Side-chain replacements in a nanobody directed at ribonuclease HII

The target was ribonuclease HII from Nitrosococcus oceani: MLLDGGILSTSVLGQRVAGVDEVGRGPLAGPVIAGAVILDPECPISGVKDSKQLTAPARERLAALIQAQAVAWALGRAEAAEIDQFNILQASLLAMERAISALSVVPDLVLVDGKHCPPTVCPVRAIVKGDQQIMAIGAASIVAKVARDAEMIAFEESYPGYGFGIHKGYPTRAHLAALKALGPCSIHRRSFRPVRRFLEA

The starting binder was a 114-residue nanobody: QVQLQESGGGLVQAGGSLRLSCAASGSSLSKGLVGWYRQAPGKQREFVAISYRTTTVSAGSVKGRFTISRDNAKNTVYLQMNSLEPEDTAVYYCNVEILKLDYWGQGTQVTVSA

In silico complex, binder last:
């Protein structure tokens, strides 16, 4: 049994621990995406704790390494329309539920970043700042961020002029100016106040 | 209904060891998701270790030093704390989730002197 790294599942004992995190609660546009990752304790992955300091290409290589060496990983998403229908908290929990359900291996325990657990039949616990304490949660965050960033870059081509390739939908000055000039597009979160004000005017 | 009582805290010098115990009454721990959390003065409560059945997970900050374990016959969960550092000074809380309900102990103080 290996406890090195502080985030070692007991998969040596036949137990599987999934780490879960979401990305994209703050943006005015695009989906919220969750990652779920079950790590292999015999294939340690360095750099997960320092991933926020990495350049985008380095983070992408780390995500690819995680995806190649994880026991299982999956993504789940909730679209802007679902965010508007439910709200951002419930949509992020829905994305997490979808990521967990999409895992090819059924986890014995699910550890989720934050304060709230998604609905699941698996034993589940929320861990505040879990991405800093549990390597599987940190790995899920990396995979989700890289996936969401890539999708927002692709949206630049589908919705030119908003700057999605740069700001990834976050409420930057450039994004708000584009909203004023062009109005919201179909991936904008119409329930979010900075977007809604252009629908009501 | 379910009650948790922590014990085993105290003052210890850096490098020392303590074993915390959490005795449960009112329900069996055998199928519970059990854990240890800690809260230092002026800080948020943070995760230390979790056990579910035979699976255990520890926080990165305590890796290799703290081990959660159970004794189901005594309905008790333990936290073995080795190589203690002053930064481990906190109130340690036992937590258990049974049938989606959370139960918390009152906490036990651990103080690690330099």
């Amino acid at each position: 049994m290996l406890l090195d790294g502080g985030i070692l599942s007991t998969s040596v004992l036949g137990q599987r621990v999934a780490g879960v995190d979401e990305v994209g609660r703050g943006p005015l546009a695009g989906p919220v995406i969750a990652g779920a990752v079950i790590l292999d304790p015999e294939c340690p992955i360095s750099g997960v704790k320092d991933s926020k300091q990495l350049t985008a290409p380095a983070r992408e290589r780390l995500a690819a390494l995680i995806q190649a060496q994880a026991v299982a990983w999956a993504l789940g998403r909730a679209e802007a329309a679902e965010i508007d229908q439910f709200n951002i908290l419930q949509a992020s929990l829905l994305a997490m539920e979808r990521a967990i359900s999409a895992l090819s291996v059924v986890p014995d325990l699910v550890l989720v970043d934050g304060k709230h657990c998604p609905p699941t039949v698996c034993p589940v616990r929320a861990i505040v700042k879990g991405d800093q304490q549990i390597m599987a949660i940190g790995a899920a965050s990396i995979v989700a961020k890289v996936a969401r960033d890539a999708e927002m870059i692709a949206f630049e081509e589908s919705y030119p002029g908003y700057g999605f390739g740069i700001h990834k939908g976050y409420p930057t000055r450039a994004h708000l100016a584009a909203l004023k000039a062009l109005g919201p597009c179909s991936i904008h979160r119409r329930s979010f106040r900075p977007v809604r004000r252009f629908l009501e005017a | 209904q379910v009650q948790l009582q922590e014990s085993g805290g105290g003052l210890v010098q850096a490098g020392g060891s303590l074993r915390l115990s959490c005795a449960a009454s009112g329900s069996s721990l055998s199928k519970g998701l059990v854990g240890w959390y800690r809260q230092a003065p002026g800080k948020q409560r943070e995760f230390v270790a979790i056990s579910y059945r035979t699976t255990t997970v520890s926080a990165g900050s305590v890796k290799g030093r703290f081990t959660i374990s159970r004794d189901n016959a005594k309905n008790t969960v333990y936290l073995q704390m080795n190589s203690l550092e002053p930064e481990d000074t906190a109130v340690y809380y036992c937590n258990v989730e049974i049938l989606k309900l959370d139960y918390w102990g009152q906490g036990t103080q651990v103080t690690v002197s330099a």

The site comprised target strand residues, including Val17, Leu109, Leu111, Arg125 and Ile127, bordered by Gln15, Asp108, the Thr120 to Pro123 loop, Gln133 and Ile134. Numbering is sequential along each chain, and all replacements were in the binder. Every structure and effect was computed, and none was confirmed by experiment.

The first mutant carried p.Thr55Ile in CDR2, where threonine lay against target Gln15. With this replacement, affinity was predicted to increase, and the mutant became the baseline. Ile55 also reached target Val17 and Leu109, suggesting that a larger, nonpolar side chain suited this hydrophobic patch. Elsewhere, binder Lys100 gained hydrogen bonds to the backbone of target Thr120 and Cys122, while binder Gly60 lost its bond to target Gln133.

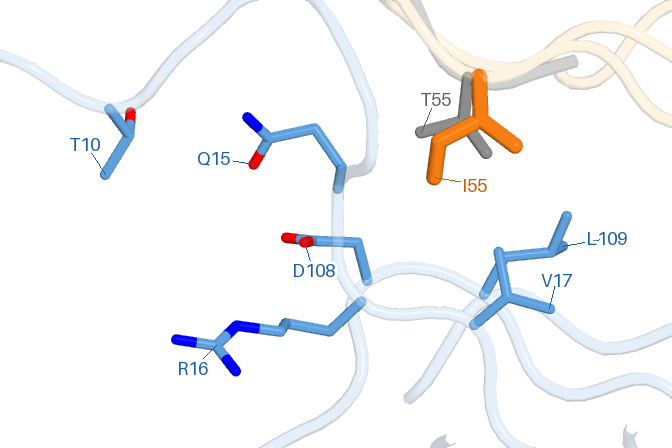
p.Thr55Ile near target Gln15, Val17 and Leu109, with the old side chain gray, the new one orange and target residues blue. Only one of the repeated predictions is pictured each time, with dashes for its possible hydrogen bonds; only those that persist from model to model count as bonds in the text.

The replacement p.Tyr52Arg removed a CDR2 ring that rested on target Asp108 and Pro123. In the prediction, this mutant seemed to bind far less strongly than the baseline. Arg52 still met Pro123 and hydrogen-bonded to the Asp108 backbone, which apparently could not compensate for the lost aromatic surface.

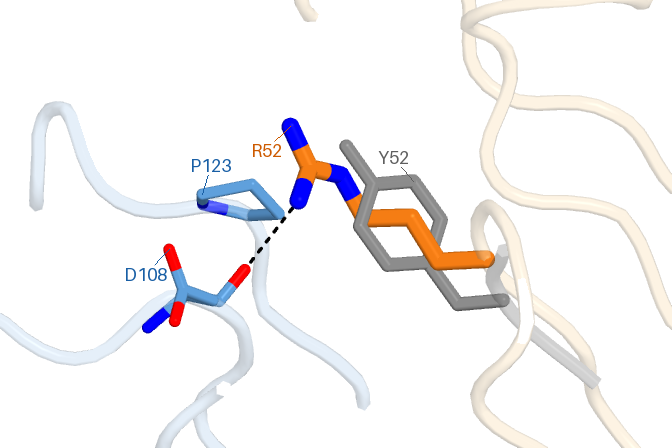
p.Tyr52Arg beside target Asp108 and Pro123.

The next mutant paired p.Ser58Tyr in CDR2 with p.Leu101Val in CDR3. The serine only grazed target Ile134, and the leucine had no lasting contact. Following these replacements, the nanobody was predicted to bind more strongly, and both were kept. Neither new residue engaged the target any further, so the contacts left the gain unexplained.

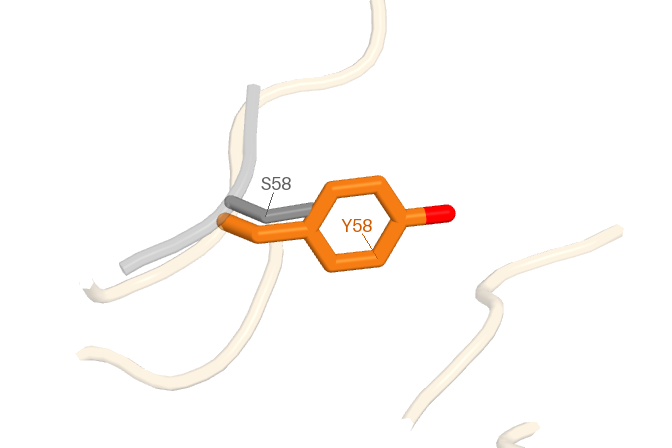
p.Ser58Tyr, with no target residue close enough to be drawn.

The pair p.Ile50Tyr and p.Tyr58His altered a CDR2 isoleucine lying against target Arg125 and the tyrosine skimming target Ile134. The computed outcome was a greatly destabilized complex. No reliable binding arrangement emerged; a bulky ring at position 50 may have crowded the interface, although neither replacement was tested alone.

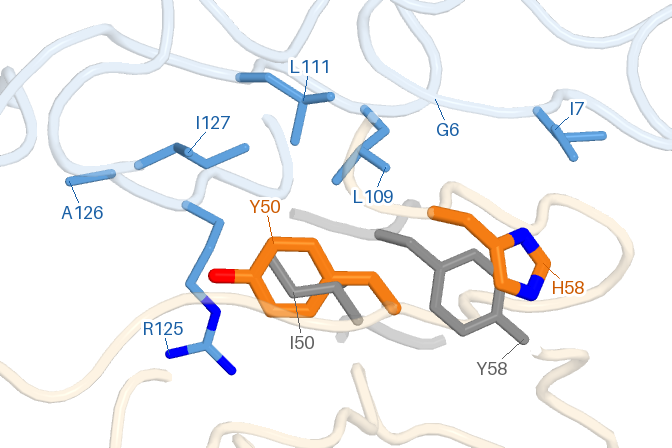
p.Ile50Tyr and p.Tyr58His with target Leu109, Leu111, Arg125 and Ile127.

Another mutant combined p.Ile50Met, p.Thr54Asn and p.Val57Thr, at CDR2 residues that respectively met target Arg125, brushed Gln15 and touched Leu111. The predicted verdict was a severely impaired binder. It could not be placed with confidence, perhaps because flexible methionine and polar threonine fitted less well than the branched hydrocarbon side chains they replaced.

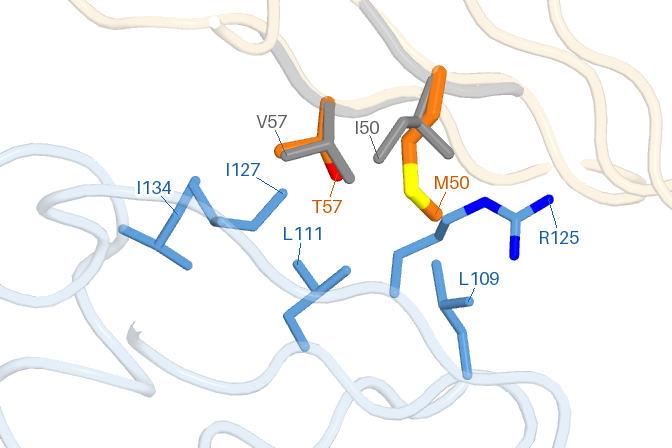
p.Val57Thr and p.Ile50Met, laid onto the earlier design's pose, near target Leu111, Arg125 and Ile127.

The replacements p.Arg53Ser, p.Ile55Leu and p.Lys100Arg came together. Binder Arg53 had formed a salt bridge with target Asp108, Ile55 had covered the hydrophobic patch, and Lys100 in CDR3 had held target Thr120 to Cys122. In this mutant, the modelled interaction was greatly weakened. Its geometry was uncertain, and the lost charge could not be separated from the changes in shape.

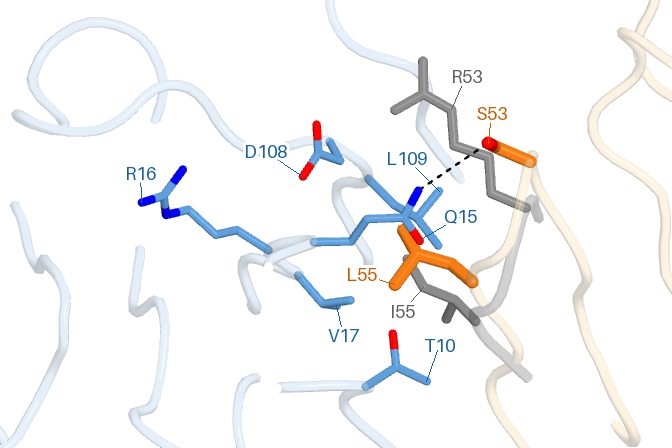
p.Ile55Leu and p.Arg53Ser near target Gln15, Val17, Asp108 and Leu109.

The combination p.Ile50Leu, p.Ile55Arg and p.Asp102Glu changed both CDR2 isoleucines at the interface and a CDR3 aspartate salt-bridged to target Arg125. With these replacements, affinity was expected to fall steeply. No dependable pose was obtained. A charge on the hydrophobic patch was one plausible cause.

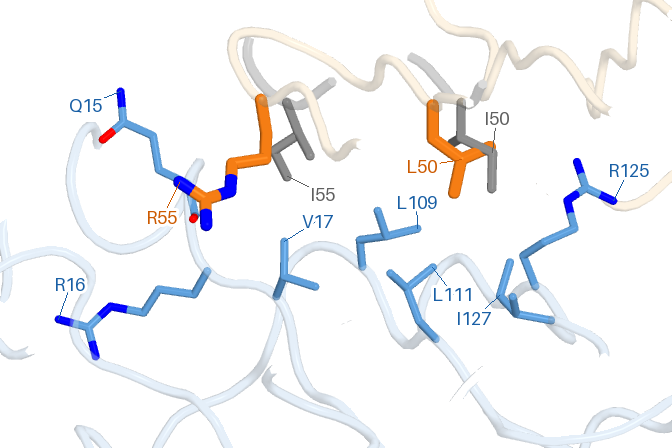
p.Ile55Arg and p.Ile50Leu with target Val17, Leu109 and Arg125.

A mutant bearing p.Ile55Val, p.Tyr58Phe and p.Asp102Val again altered the residues at the patch, beside target Ile134 and opposite target Arg125. It appeared, by computation, to bind less strongly than the baseline. The nanobody shifted, its Val55 fell short of target Leu109, Phe58 stayed peripheral, and Val102 could form no salt bridge. Either lost contact could have contributed.

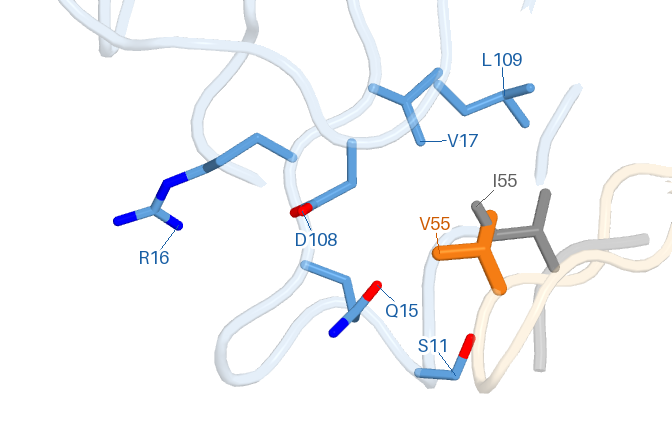
p.Ile55Val near target Gln15, Val17 and Leu109.

Next came p.Leu33Ile, p.Tyr52Phe and p.Lys100Arg. The CDR1 leucine had touched target Leu109, Pro123 and Arg125, the tyrosine Pro123, and the lysine Thr120 to Cys122. Following these replacements, predicted binding was stronger, and all three entered the baseline. Binder Ile33 retained target Leu109 and Arg125, Phe52 added Leu109, and Arg100 kept the hydrogen bonds to the loop backbone. Binder Val57 now met target Ile134, and binder Ala59 and Gly60 engaged target Gln133, although the salt bridge from binder Arg53 disappeared. Better nonpolar packing around Leu109 may have helped, but no single replacement could be credited.

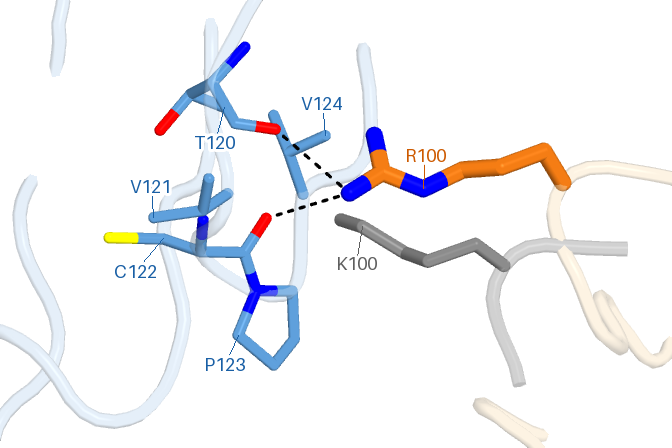
p.Lys100Arg beside target Thr120, Val121 and Cys122.

The pair p.Ile33Val and p.Thr54Leu changed the isoleucine on target Leu109 and Arg125 and a threonine now hydrogen-bonded to target Gln15. The predicted result was marked destabilization of the complex. Val33 kept the same partners, while Leu54 lay against target Val12 and Gln15 without hydrogen bonds. The binder moved and lost contacts with target Gln133 and Ile134, which probably outweighed the new packing.

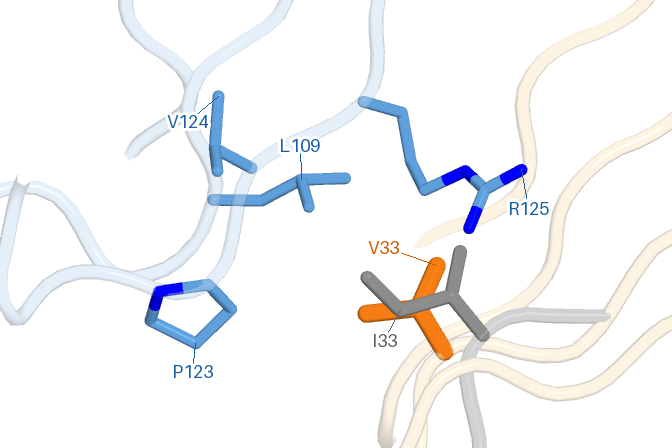
p.Ile33Val near target Leu109, Pro123 and Arg125.

The replacements p.Thr54Val, p.Tyr58Asn and p.Ala59Lys involved that same threonine, a tyrosine grazing target Gln133 and an alanine packed against it. The computed verdict was an impaired binder. Val54 merely touched target Gln15, while Asn58 and Lys59 hydrogen-bonded to target Gly6 and Gln133, respectively. These gains seemingly did not repay the loss of the threonine's bonds and of those from the backbone of binder Gly60 and Ser61 to Gln133.

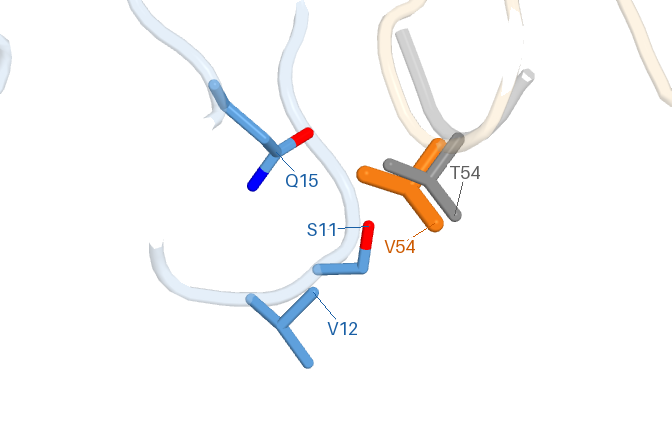
p.Thr54Val beside target Ser11, Val12 and Gln15.

On its own, p.Ala59His enlarged the CDR2 residue resting on target Gln133. In this mutant, the predicted interaction was weakened. His59 still touched Gln133, but binder Gly60 lost its backbone pairing there, and binder Ile50 and Val57 parted from target Arg125 and Ile134. As with lysine, extra bulk may have hindered close approach.

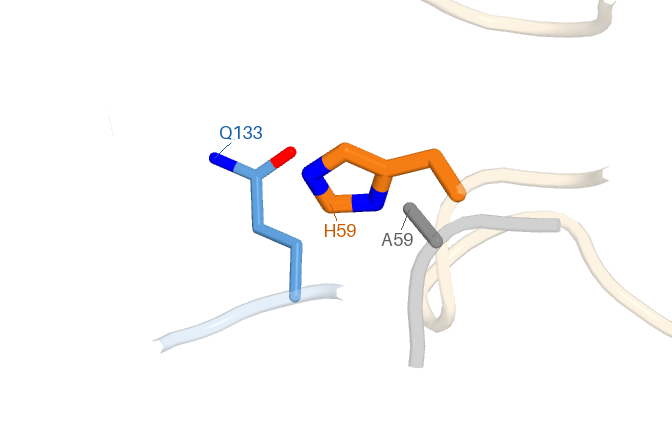
p.Ala59His beside target Gln133.

The combination p.Ile33Ser, p.Phe52Tyr and p.Arg100Gln altered two residues packed on target Leu109 and the arginine bonded to target Thr120 and Cys122. With these replacements, affinity was predicted to drop sharply. No trustworthy arrangement was found; added polarity beside Leu109 and loss of the positive charge were both possible reasons.

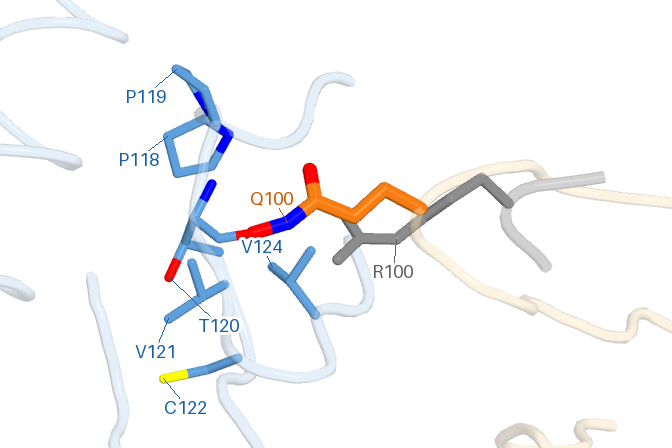
p.Arg100Gln near target Thr120, Val121 and Cys122.

The replacement p.Ile55Ala shortened a side chain spanning target Gln15, Val17, Asp108 and Leu109. As modelled, the mutant seemed to bind far less strongly than the baseline. Ala55 reached only Gln15, and binder Ser61 lost its hydrogen bonds to target Gln133. Together with the threonine and valine results, this suggested that the patch needed ample nonpolar cover.

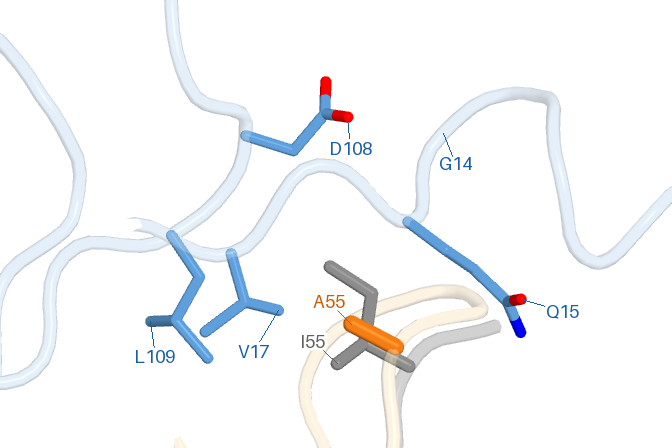
p.Ile55Ala with target Gln15, Val17, Asp108 and Leu109.

Tested alone, p.Ile33Val removed one carbon from the side chain touching target Leu109 and Arg125. Following this replacement, the nanobody was predicted to bind much more weakly. Both contacts survived, but the pose shifted, and binder Tyr37, Val57 and Ala59 lost their respective contacts with target Arg125, Ile134 and Gln133. Isoleucine therefore probably helped seat the whole binding face, and its loss could have accounted for the earlier result with p.Thr54Leu.

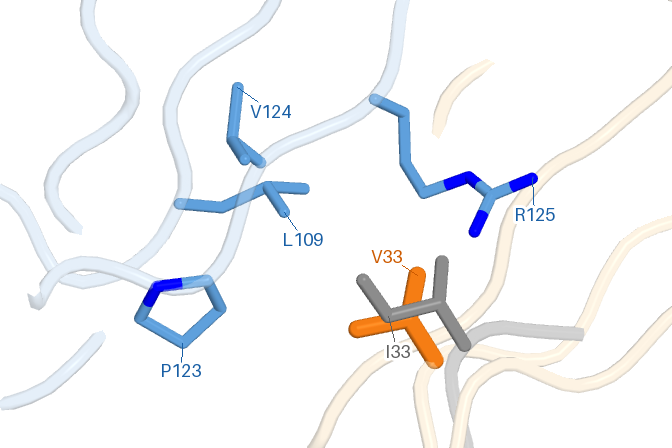
p.Ile33Val beside target Leu109, Pro123, Val124 and Arg125.

Another mutant joined p.Ile33Val to p.Glu97Arg, reversing the charge of a CDR3 residue that also lay against target Arg125. The computed outcome was a strongly destabilized complex. Binder Arg97 touched target Cys117, Val124 and Arg125, but the nanobody again shifted, losing packing on target Gln133 and Ile134, and its Phe52 left target Leu109. Since valine alone sufficed for a large predicted loss, charge repulsion could not be singled out.

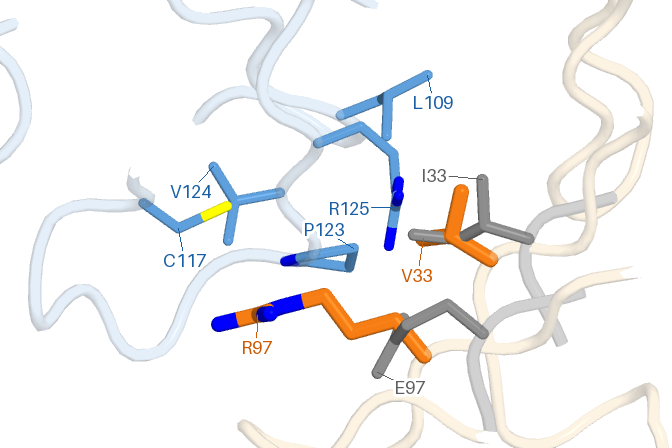
p.Ile33Val and p.Glu97Arg with target Leu109, Cys117, Val124 and Arg125.

The best design thus carried p.Leu33Ile, p.Tyr52Phe, p.Thr55Ile, p.Ser58Tyr, p.Lys100Arg and p.Leu101Val. It had a confidently modelled interface and was predicted to bind far better than the starting nanobody.

Its sequence was: QVQLQESGGGLVQAGGSLRLSCAASGSSLSKGIVGWYRQAPGKQREFVAISFRTITVYAGSVKGRFTISRDNAKNTVYLQMNSLEPEDTAVYYCNVEILRVDYWGQGTQVTVSA

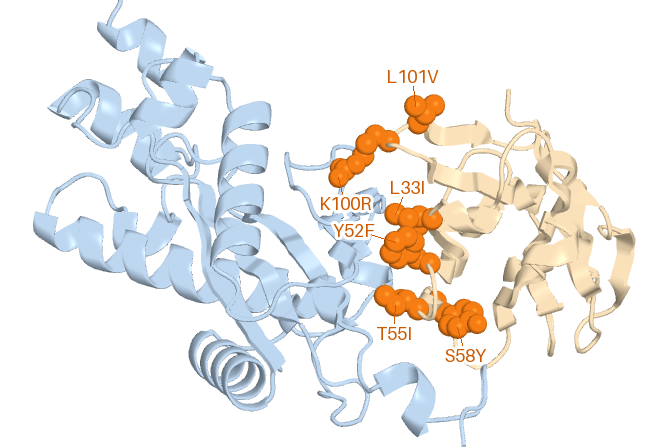
The final complex, with the target pale blue, the binder pale orange and side chains that differ from the start as orange spheres.

Overall, the predictions favored closely fitted nonpolar side chains around target Leu109: isoleucine at binder positions 33 and 55, and an aromatic ring at 52. In the preferred interface, binder Tyr37, Ile50, Asn95, Glu97 and Asp102 surrounded target Arg125 with hydrogen bonds, packing and negative charge, while binder Phe47 and Val57 covered target Leu111, Ile127 and Ile134. At the margins, the predictions favored hydrogen bonding from binder Thr54 to target Gln15, a long basic residue at 100 for the target loop backbone, and a small residue at 59, which probably let binder Gly60 and Ser61 reach target Gln133. They disfavored shortening 33 or 55, arginine at 52 and bulk at 59. Replacements at 50, 54 and 102 also accompanied predicted losses, but only in combinations, so those preferences remained less certain.